# Exploring a minibinder interface with a Methanocella protein

The target is a Methanocella protein described as a distant relative of homeotic protein bithoraxoid, and the sequence used here may be one domain of it. Its binding site is a largely hydrophobic surface between a helix and an exposed β-strand, bordered by charged residues.

Target sequence: MAGAIEKLDKVLNDLRGSGDIKALAIVSRDGLLITSNMPGDVHAETFAIMAATMLGAAETATLEMNQGVPDRLIVETDESKLVIMGAGERAMLVLIAGSRAGLGSIIVEMDNAIAKIRDILSENKK

Starting minibinder, 65 residues: MRVIVKFDGPFSEEVRRGIRLLAEAAAVFVRRFGAKSANIRFEFRDERGRLRPVRLRVEVEEAEQ

Backbone model:
């Protein structure tokens, strides 16, 4: 139990060091910020709500089509890439990268991080 | 701010509502990063087990004051 947030912080620090990554957050599916690794003037709580809303809306759309839940949501602009991936049933991993960052390598690194996040969160049984 | 959403496919009104909510949330992100548009995608499996992408484009226009 003790140090779960510290372990999650380490996962984000390691992931950020692996590439051109601008911001990271672990967010509950209801939009509560669990922890983040973001540049100074970023409002992480607002970002967490935005990310949860986007993934939830995508899940609502797929559910209404009698389909499975999407694995990931990708938003690409000229300036940046936003990738949202589920991290178990209760959380998600949110990543912002530069526009030149390789999306394929980002997804591989996020998958690795998600496995660690799921393990850490499952250790906190009530 | 006006949000223009383009997407393909004959979808029910409930699916279109979910897509519109996604687009409006994404528009906040688009504006925050100084962009005017974004391409959004996610994937699901249809009734036959085929992986189907959903793609939409969001464009954000500034409204006159």
């Amino acid at each position: 139990m003790a140090g779960a947030i510290e372990k999650l912080d380490k996962v984000l620090n390691d992931l950020r060091g692996s590439g051109d990554i601008k911001a990271l957050a672990i967010v509950s599916r209801d939009g509560l910020l669990i922890t983040s690794n973001m540049p100074g003037d970023v409002h992480a709580e607002t970002f967490a709500i935005m990310a949860a809303t986007m993934l939830g809306a995508a899940e609502t759309a797929t559910l209404e089509m009698n389909q499975g839940v999407p694995d990931r949501l990708i938003v690409e602009t000229d300036e940046s890439k936003l990738v949202i991936m589920g991290a178990g049933e209760r959380a998600m991993l949110v990543l912002i990268a530069g526009s030149r960052a390789g999306l394929g390598s980002i997804i591989v690194e996020m998958d690795n991080a998600i496995a660690k996040i799921r393990d850490i969160l499952s250790e906190n049984k009530k | 701010m006006r949000v223009i959403v383009k997407f393909d496919g004959p979808f029910s009104e409930e699916v279109r509502r979910g897509i519109r909510l996604l687009a409006e949330a994404a528009a906040v992100f688009v504006r925050r990063f100084g962009a005017k548009s974004a391409n959004i995608r996610f994937e699901f499996r249809d009734e036959r087990g085929r992986l189907r992408p959903v793609r939409l484009r969001v464009e954000v226009e500034e409204a006159e004051q």

All structures and binding outcomes here are computed predictions, with nothing measured in an assay. Each step makes one or more replacements in the parent, the best design so far, and is compared with it. Replacements always refer to binder positions.

## Step 1: F29R

The binder with F29R should bind less avidly than the parent and is set aside. Phe29, on the binder's first helix, sits among target Phe47, Val75, Leu82 and Ile96. With arginine, the complex cannot be modelled reliably. Burying a charge in this hydrophobic pocket is the likely cost.

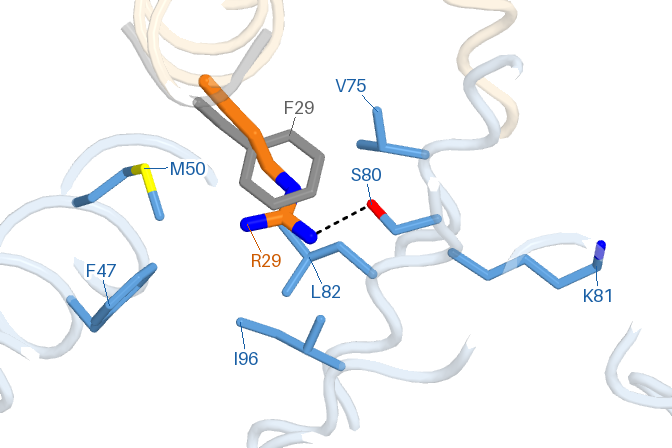
F29R near target Phe47, Val75, Leu82 and Ile96, with the old side chain gray, the new one orange and target residues blue. Here and below, any dashes link polar atoms that lie close in one sampled model; the text goes by what most predictions agree on, which may be fewer bonds.

## Step 2: V28E

There is reason to expect that V28E makes binding neither stronger nor weaker, so the parent stays. Binder Val28 rests against target Met50, which glutamate only grazes. This helix contact seems to contribute little.

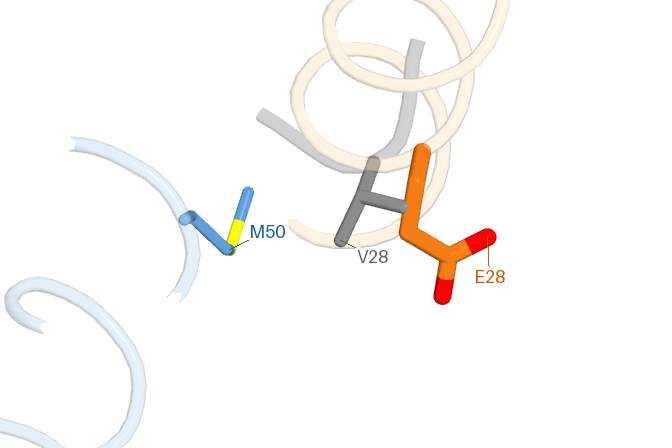
V28E beside target Met50.

## Step 3: F29Y+I40V

The computed outcome of F29Y+I40V is positive for binding, and this variant becomes the parent. Binder Tyr29 keeps target Val75 and Leu82, trades Phe47 and Ile96 for Met50, and hydrogen-bonds to Ser80. On the binder's second strand, Val40 meets target Val75 as isoleucine did. A ring with a polar tip plausibly suits a pocket bordered by serine, but neither replacement can be credited separately.

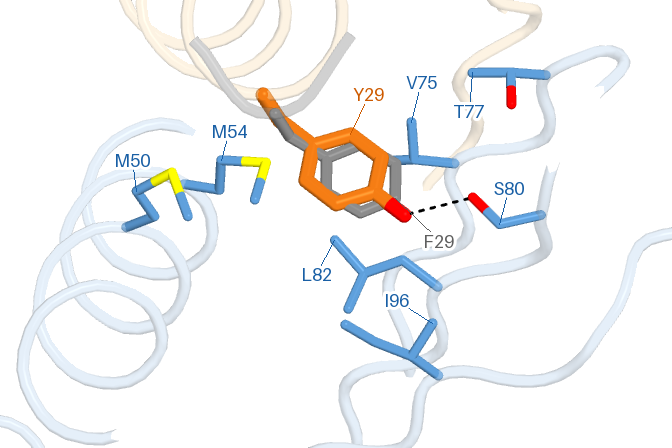
F29Y among target Met50, Val75, Ser80 and Leu82.

## Step 4: A38R

With A38R in place, the binder is predicted to bind far more loosely, and the replacement is dropped. Binder Ala38, on the second strand, lightly brushes target Val75, Glu76 and Thr77. The arginine variant gives no dependable bound structure, perhaps because a long, charged side chain cannot fit where the strands meet.

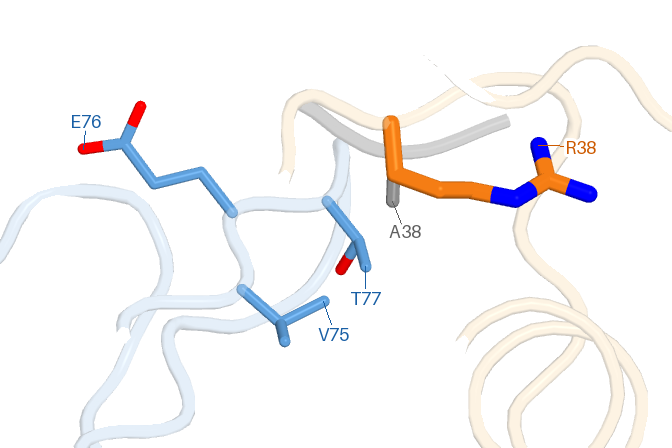
A38R beside target Val75, Glu76 and Thr77.

## Step 5: A38R+V40S

The A38R+V40S variant is modelled as a far weaker binder than the parent and is discarded. Again its placement on the target is uncertain. Serine offers less hydrophobic surface where binder Val40 met target Val75, but A38R is already very damaging alone, so serine's share is unknown.

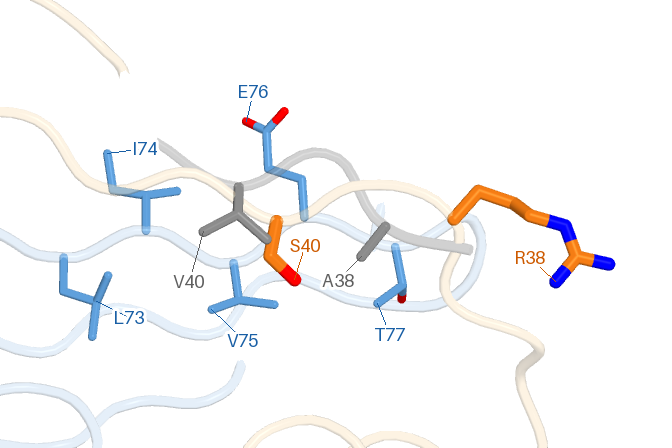
A38R+V40S along target Leu73 through Thr77.

## Step 6: A38M

A38M appears to impair predicted binding, so alanine stays. Binder Met38 makes fuller contact with target Val75, and binder Leu22 gains target Ala58. These added contacts do not explain the loss. Together with the arginine result, it suggests that position 38 prefers a small residue.

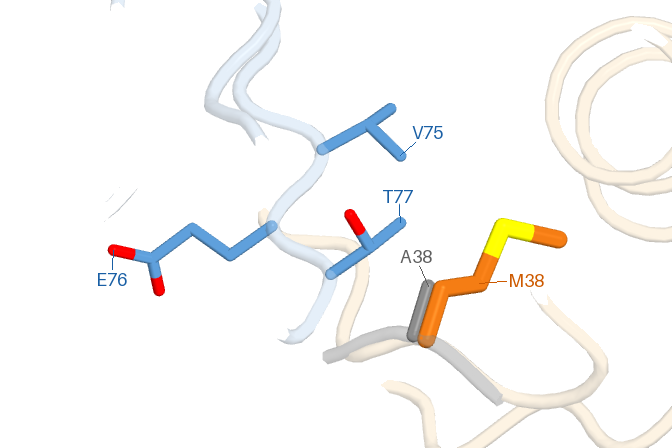
A38M beside target Val75, Glu76 and Thr77.

## Step 7: F44Y

The binder with F44Y should bind more avidly than the parent, and takes its place. Either ring at this strand position lies against target Thr62, Met65 and Gln67. Elsewhere, binder Tyr29 gains target Phe47. The hydroxyl may suit the partly polar surroundings, though no new hydrogen bond accounts for the gain.

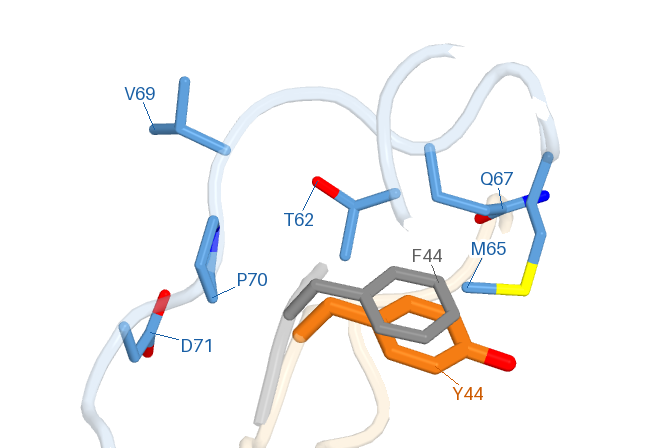
F44Y near target Thr62, Met65 and Gln67.

## Step 8: G18Q

G18Q is expected to make binding stronger and is carried forward. Binder Gly18 scarcely reaches target Ala57, Thr60 and Ala61, whereas glutamine settles against them. Binder Leu22 also gains target Ala58, while binder Ala25 loses target Met54. Glutamine probably fills a gap between the helices, and it generally favors helix formation more than glycine does.

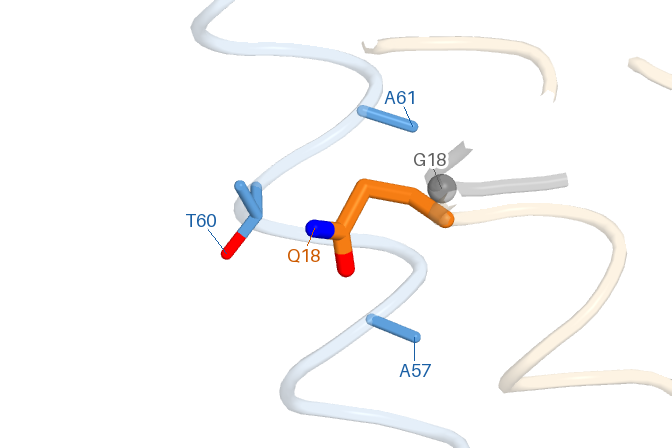
G18Q facing target Ala57, Thr60 and Ala61.

## Step 9: E43Y+D46W

Computed against the parent, E43Y+D46W is negative for binding and is not kept. Binder Tyr43 retains backbone hydrogen bonds to target Asp71 and Arg72, but loses glutamate's salt bridge to Arg72. Binder residue 46 only skims target Gln67 in either form. Binder Arg41 and Phe42 also lose packing against target Ile74 and Pro70, respectively. The missing charge pair is a plausible cause, although it is not tested alone.

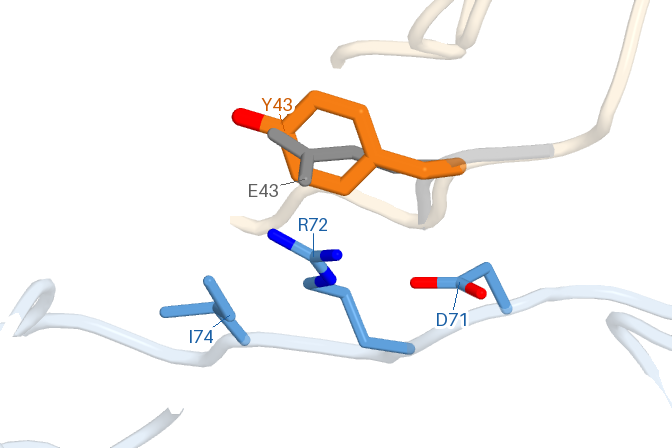
E43Y near target Asp71, Arg72 and Ile74.

## Step 10: F42V

Once F42V is introduced, the binder is predicted to hold the target more loosely, so phenylalanine stays. From the second strand, binder Phe42 spans target Ala58, Ala61, Thr62, Pro70 and Leu73. Valine reaches only Ala58 and Pro70, probably leaving the groove between target helix and strand underfilled.

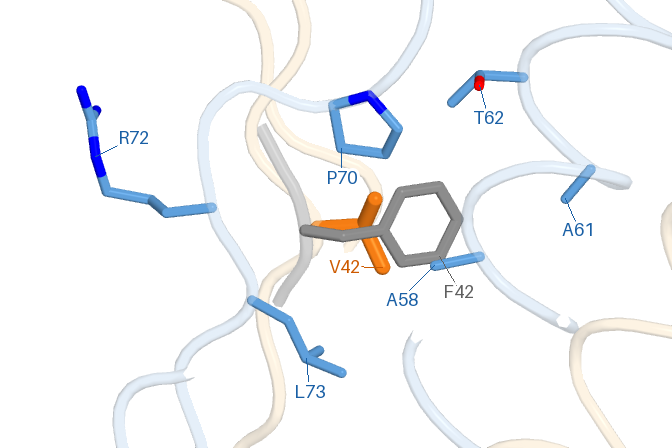
F42V among target Ala58, Ala61, Thr62, Pro70 and Leu73.

## Step 11: A35K+R41N

The A35K+R41N variant is a far weaker predicted binder than the parent and is rejected. In a binder loop, Lys35 exchanges contact with target Thr77 for a salt bridge to Glu79. Binder Asn41 keeps its backbone bond to target Ile74, but loses arginine's packing there and its salt bridge to Glu76. Binder Glu43 also loses its backbone bonds to target Asp71 and Arg72. Loosened strand pairing may explain the pair's effect.

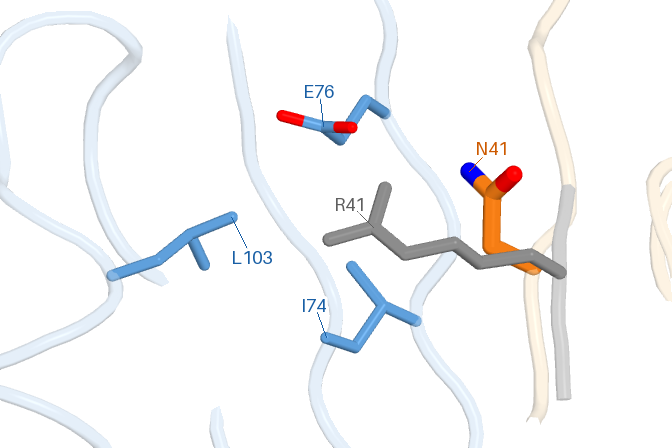
R41N near target Ile74, Glu76 and Leu103.

## Step 12: A25V

A25V appears to leave modelled binding about the same and is not adopted. On the binder helix, Ala25 touches target Thr53, and valine adds Met50 and Met54. Binder Leu21 also gains target Thr53 and Ala57. The extra bulk seems to fit without clear benefit.

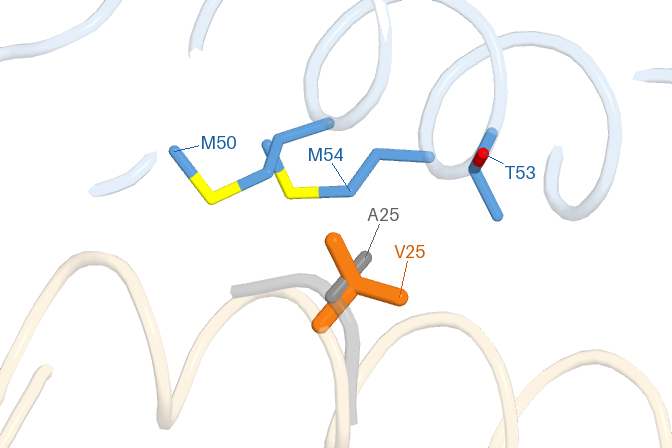
A25V facing target Met50, Thr53 and Met54.

## Step 13: A35R

The binder with A35R should bind about as avidly as the parent, which is retained. Binder Arg35 keeps target Thr77 and adds salt bridges to Asp78 and Glu79. Meanwhile, binder Tyr29 leaves target Val75 and Ser80 and hydrogen-bonds to the backbone of target Phe47 and Ala51. That shift may offset a gain, or the loop salt bridges may be worth little in water.

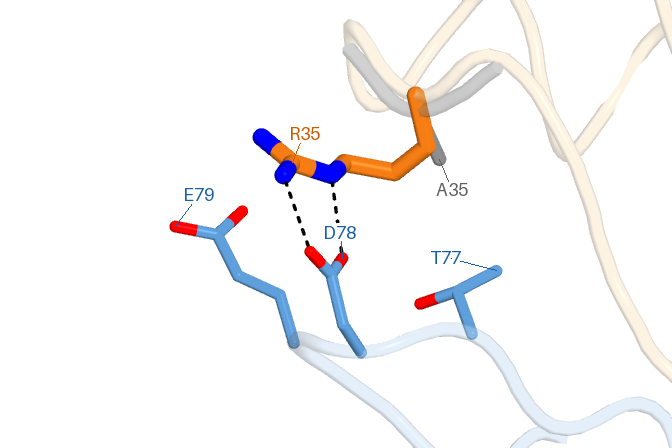
A35R beside target Thr77, Asp78 and Glu79.

## Step 14: A35Q

A35Q is expected to make binding neither stronger nor weaker, and alanine remains. Binder Gln35 keeps target Thr77 and adds a hydrogen bond to Glu79. As with arginine, new polar contacts from this loop seem to bring little.

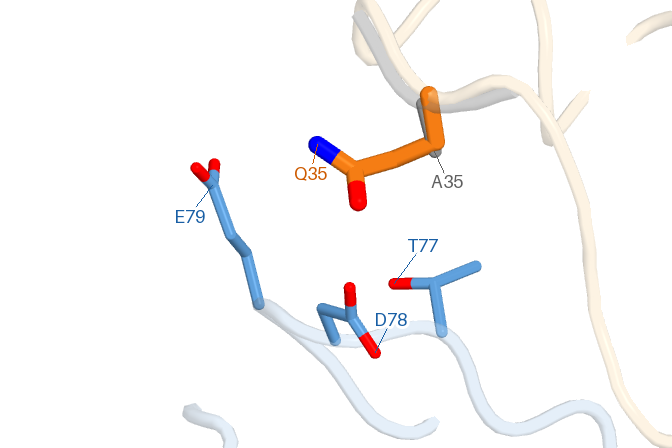
A35Q beside target Thr77, Asp78 and Glu79.

## Step 15: L22I

The computed outcome of L22I is flat for binding, so the parent stands. Leu22 on the binder helix meets target Met54, Ala58 and Leu73, and isoleucine keeps these while adding Ala57. The two isomers apparently cover this hydrophobic patch similarly well.

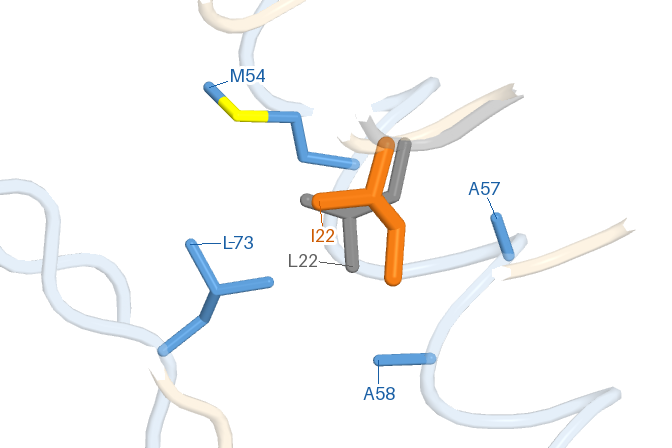
L22I among target Met54, Ala57, Ala58 and Leu73.

## Step 16: F33H

With F33H, the binder is predicted to bind much as before, and the replacement is not kept. Phe33 on the binder helix lies against target Phe47 and Ile96, while histidine makes only glancing contact with target Glu79 and Ile96. Close packing here seems dispensable.

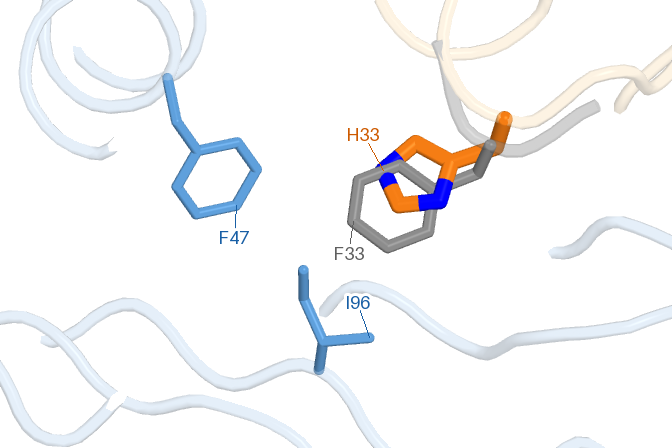
F33H near target Phe47 and Ile96.

## Step 17: F33L+R41P

The F33L+R41P variant is modelled as a far weaker binder than the parent and is discarded. No trustworthy bound arrangement emerges. Proline lacks the backbone NH used in strand pairing, so it probably disrupts the bonding of binder position 41 to target Ile74, besides removing the salt bridge to Glu76. The tolerance of F33H points toward proline as the cause, though leucine is not tested alone.

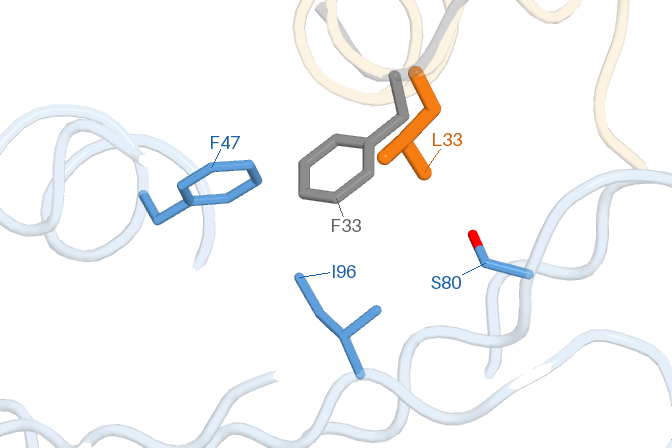
F33L near target Phe47, Ser80 and Ile96.

## Step 18: N39D

N39D appears to impair predicted binding severely and is dropped. Binder Asp39 keeps asparagine's backbone hydrogen bond to target Glu76, but brings a negative charge near that acidic residue. Farther along the strand, binder Glu43 loses its backbone bond to target Arg72, and binder Phe42 loses target Ala61. Repulsion that unsettles the strand is a reasonable inference.

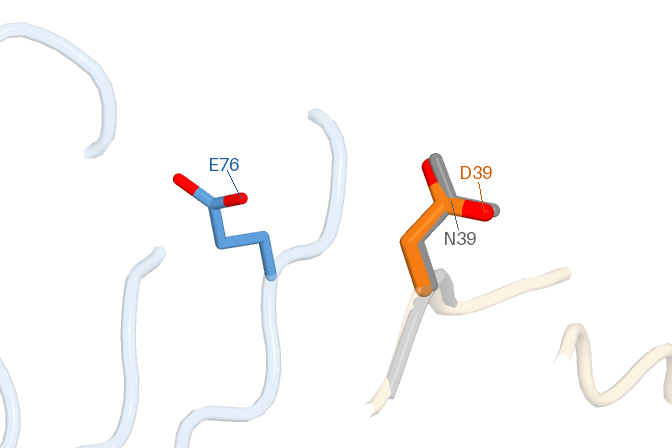
N39D beside target Glu76.

## Final design: G18Q+F29Y+I40V+F44Y

The best design is the parent established in step 8. It is predicted to bind far better than the start, with a confidently modelled interface.

Final sequence: MRVIVKFDGPFSEEVRRQIRLLAEAAAVYVRRFGAKSANVRFEYRDERGRLRPVRLRVEVEEAEQ

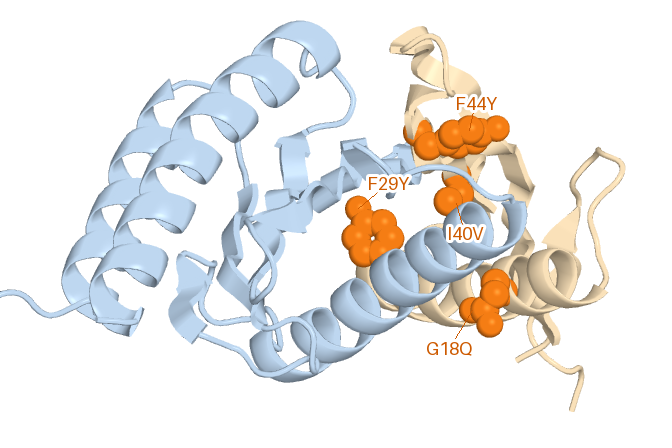
The final complex, with the target pale blue, the binder pale orange and side chains that differ from the start as orange spheres.

## What this target wants from a binder

The predictions favor a binder strand that pairs with target Asp71 through Glu76, using the backbone of binder positions 39, 41 and 43. They also favor complementary charges along it: binder Arg41 opposite target Glu76, binder Glu43 opposite target Arg72, and a neutral residue at binder position 39.

Beside this pairing, the preferred binder has a large hydrophobic ring at 42, tyrosine at 44 and glutamine at 18 to reach the target helix. Tyrosine at 29, favored together with valine at 40, occupies the hydrophobic pocket by target Ser80. Leucine or isoleucine serves at 22. Binder positions 25, 28, 33 and 35 accept the single replacements tried without clear gain, so added contacts alone are a poor guide.

The predictions disfavor arginine at binder position 29, bulk at 38, an acid at 39 and a small side chain at 42. Evidence from paired replacements also argues against giving up the salt bridges at 41 and 43 or putting proline in the pairing strand.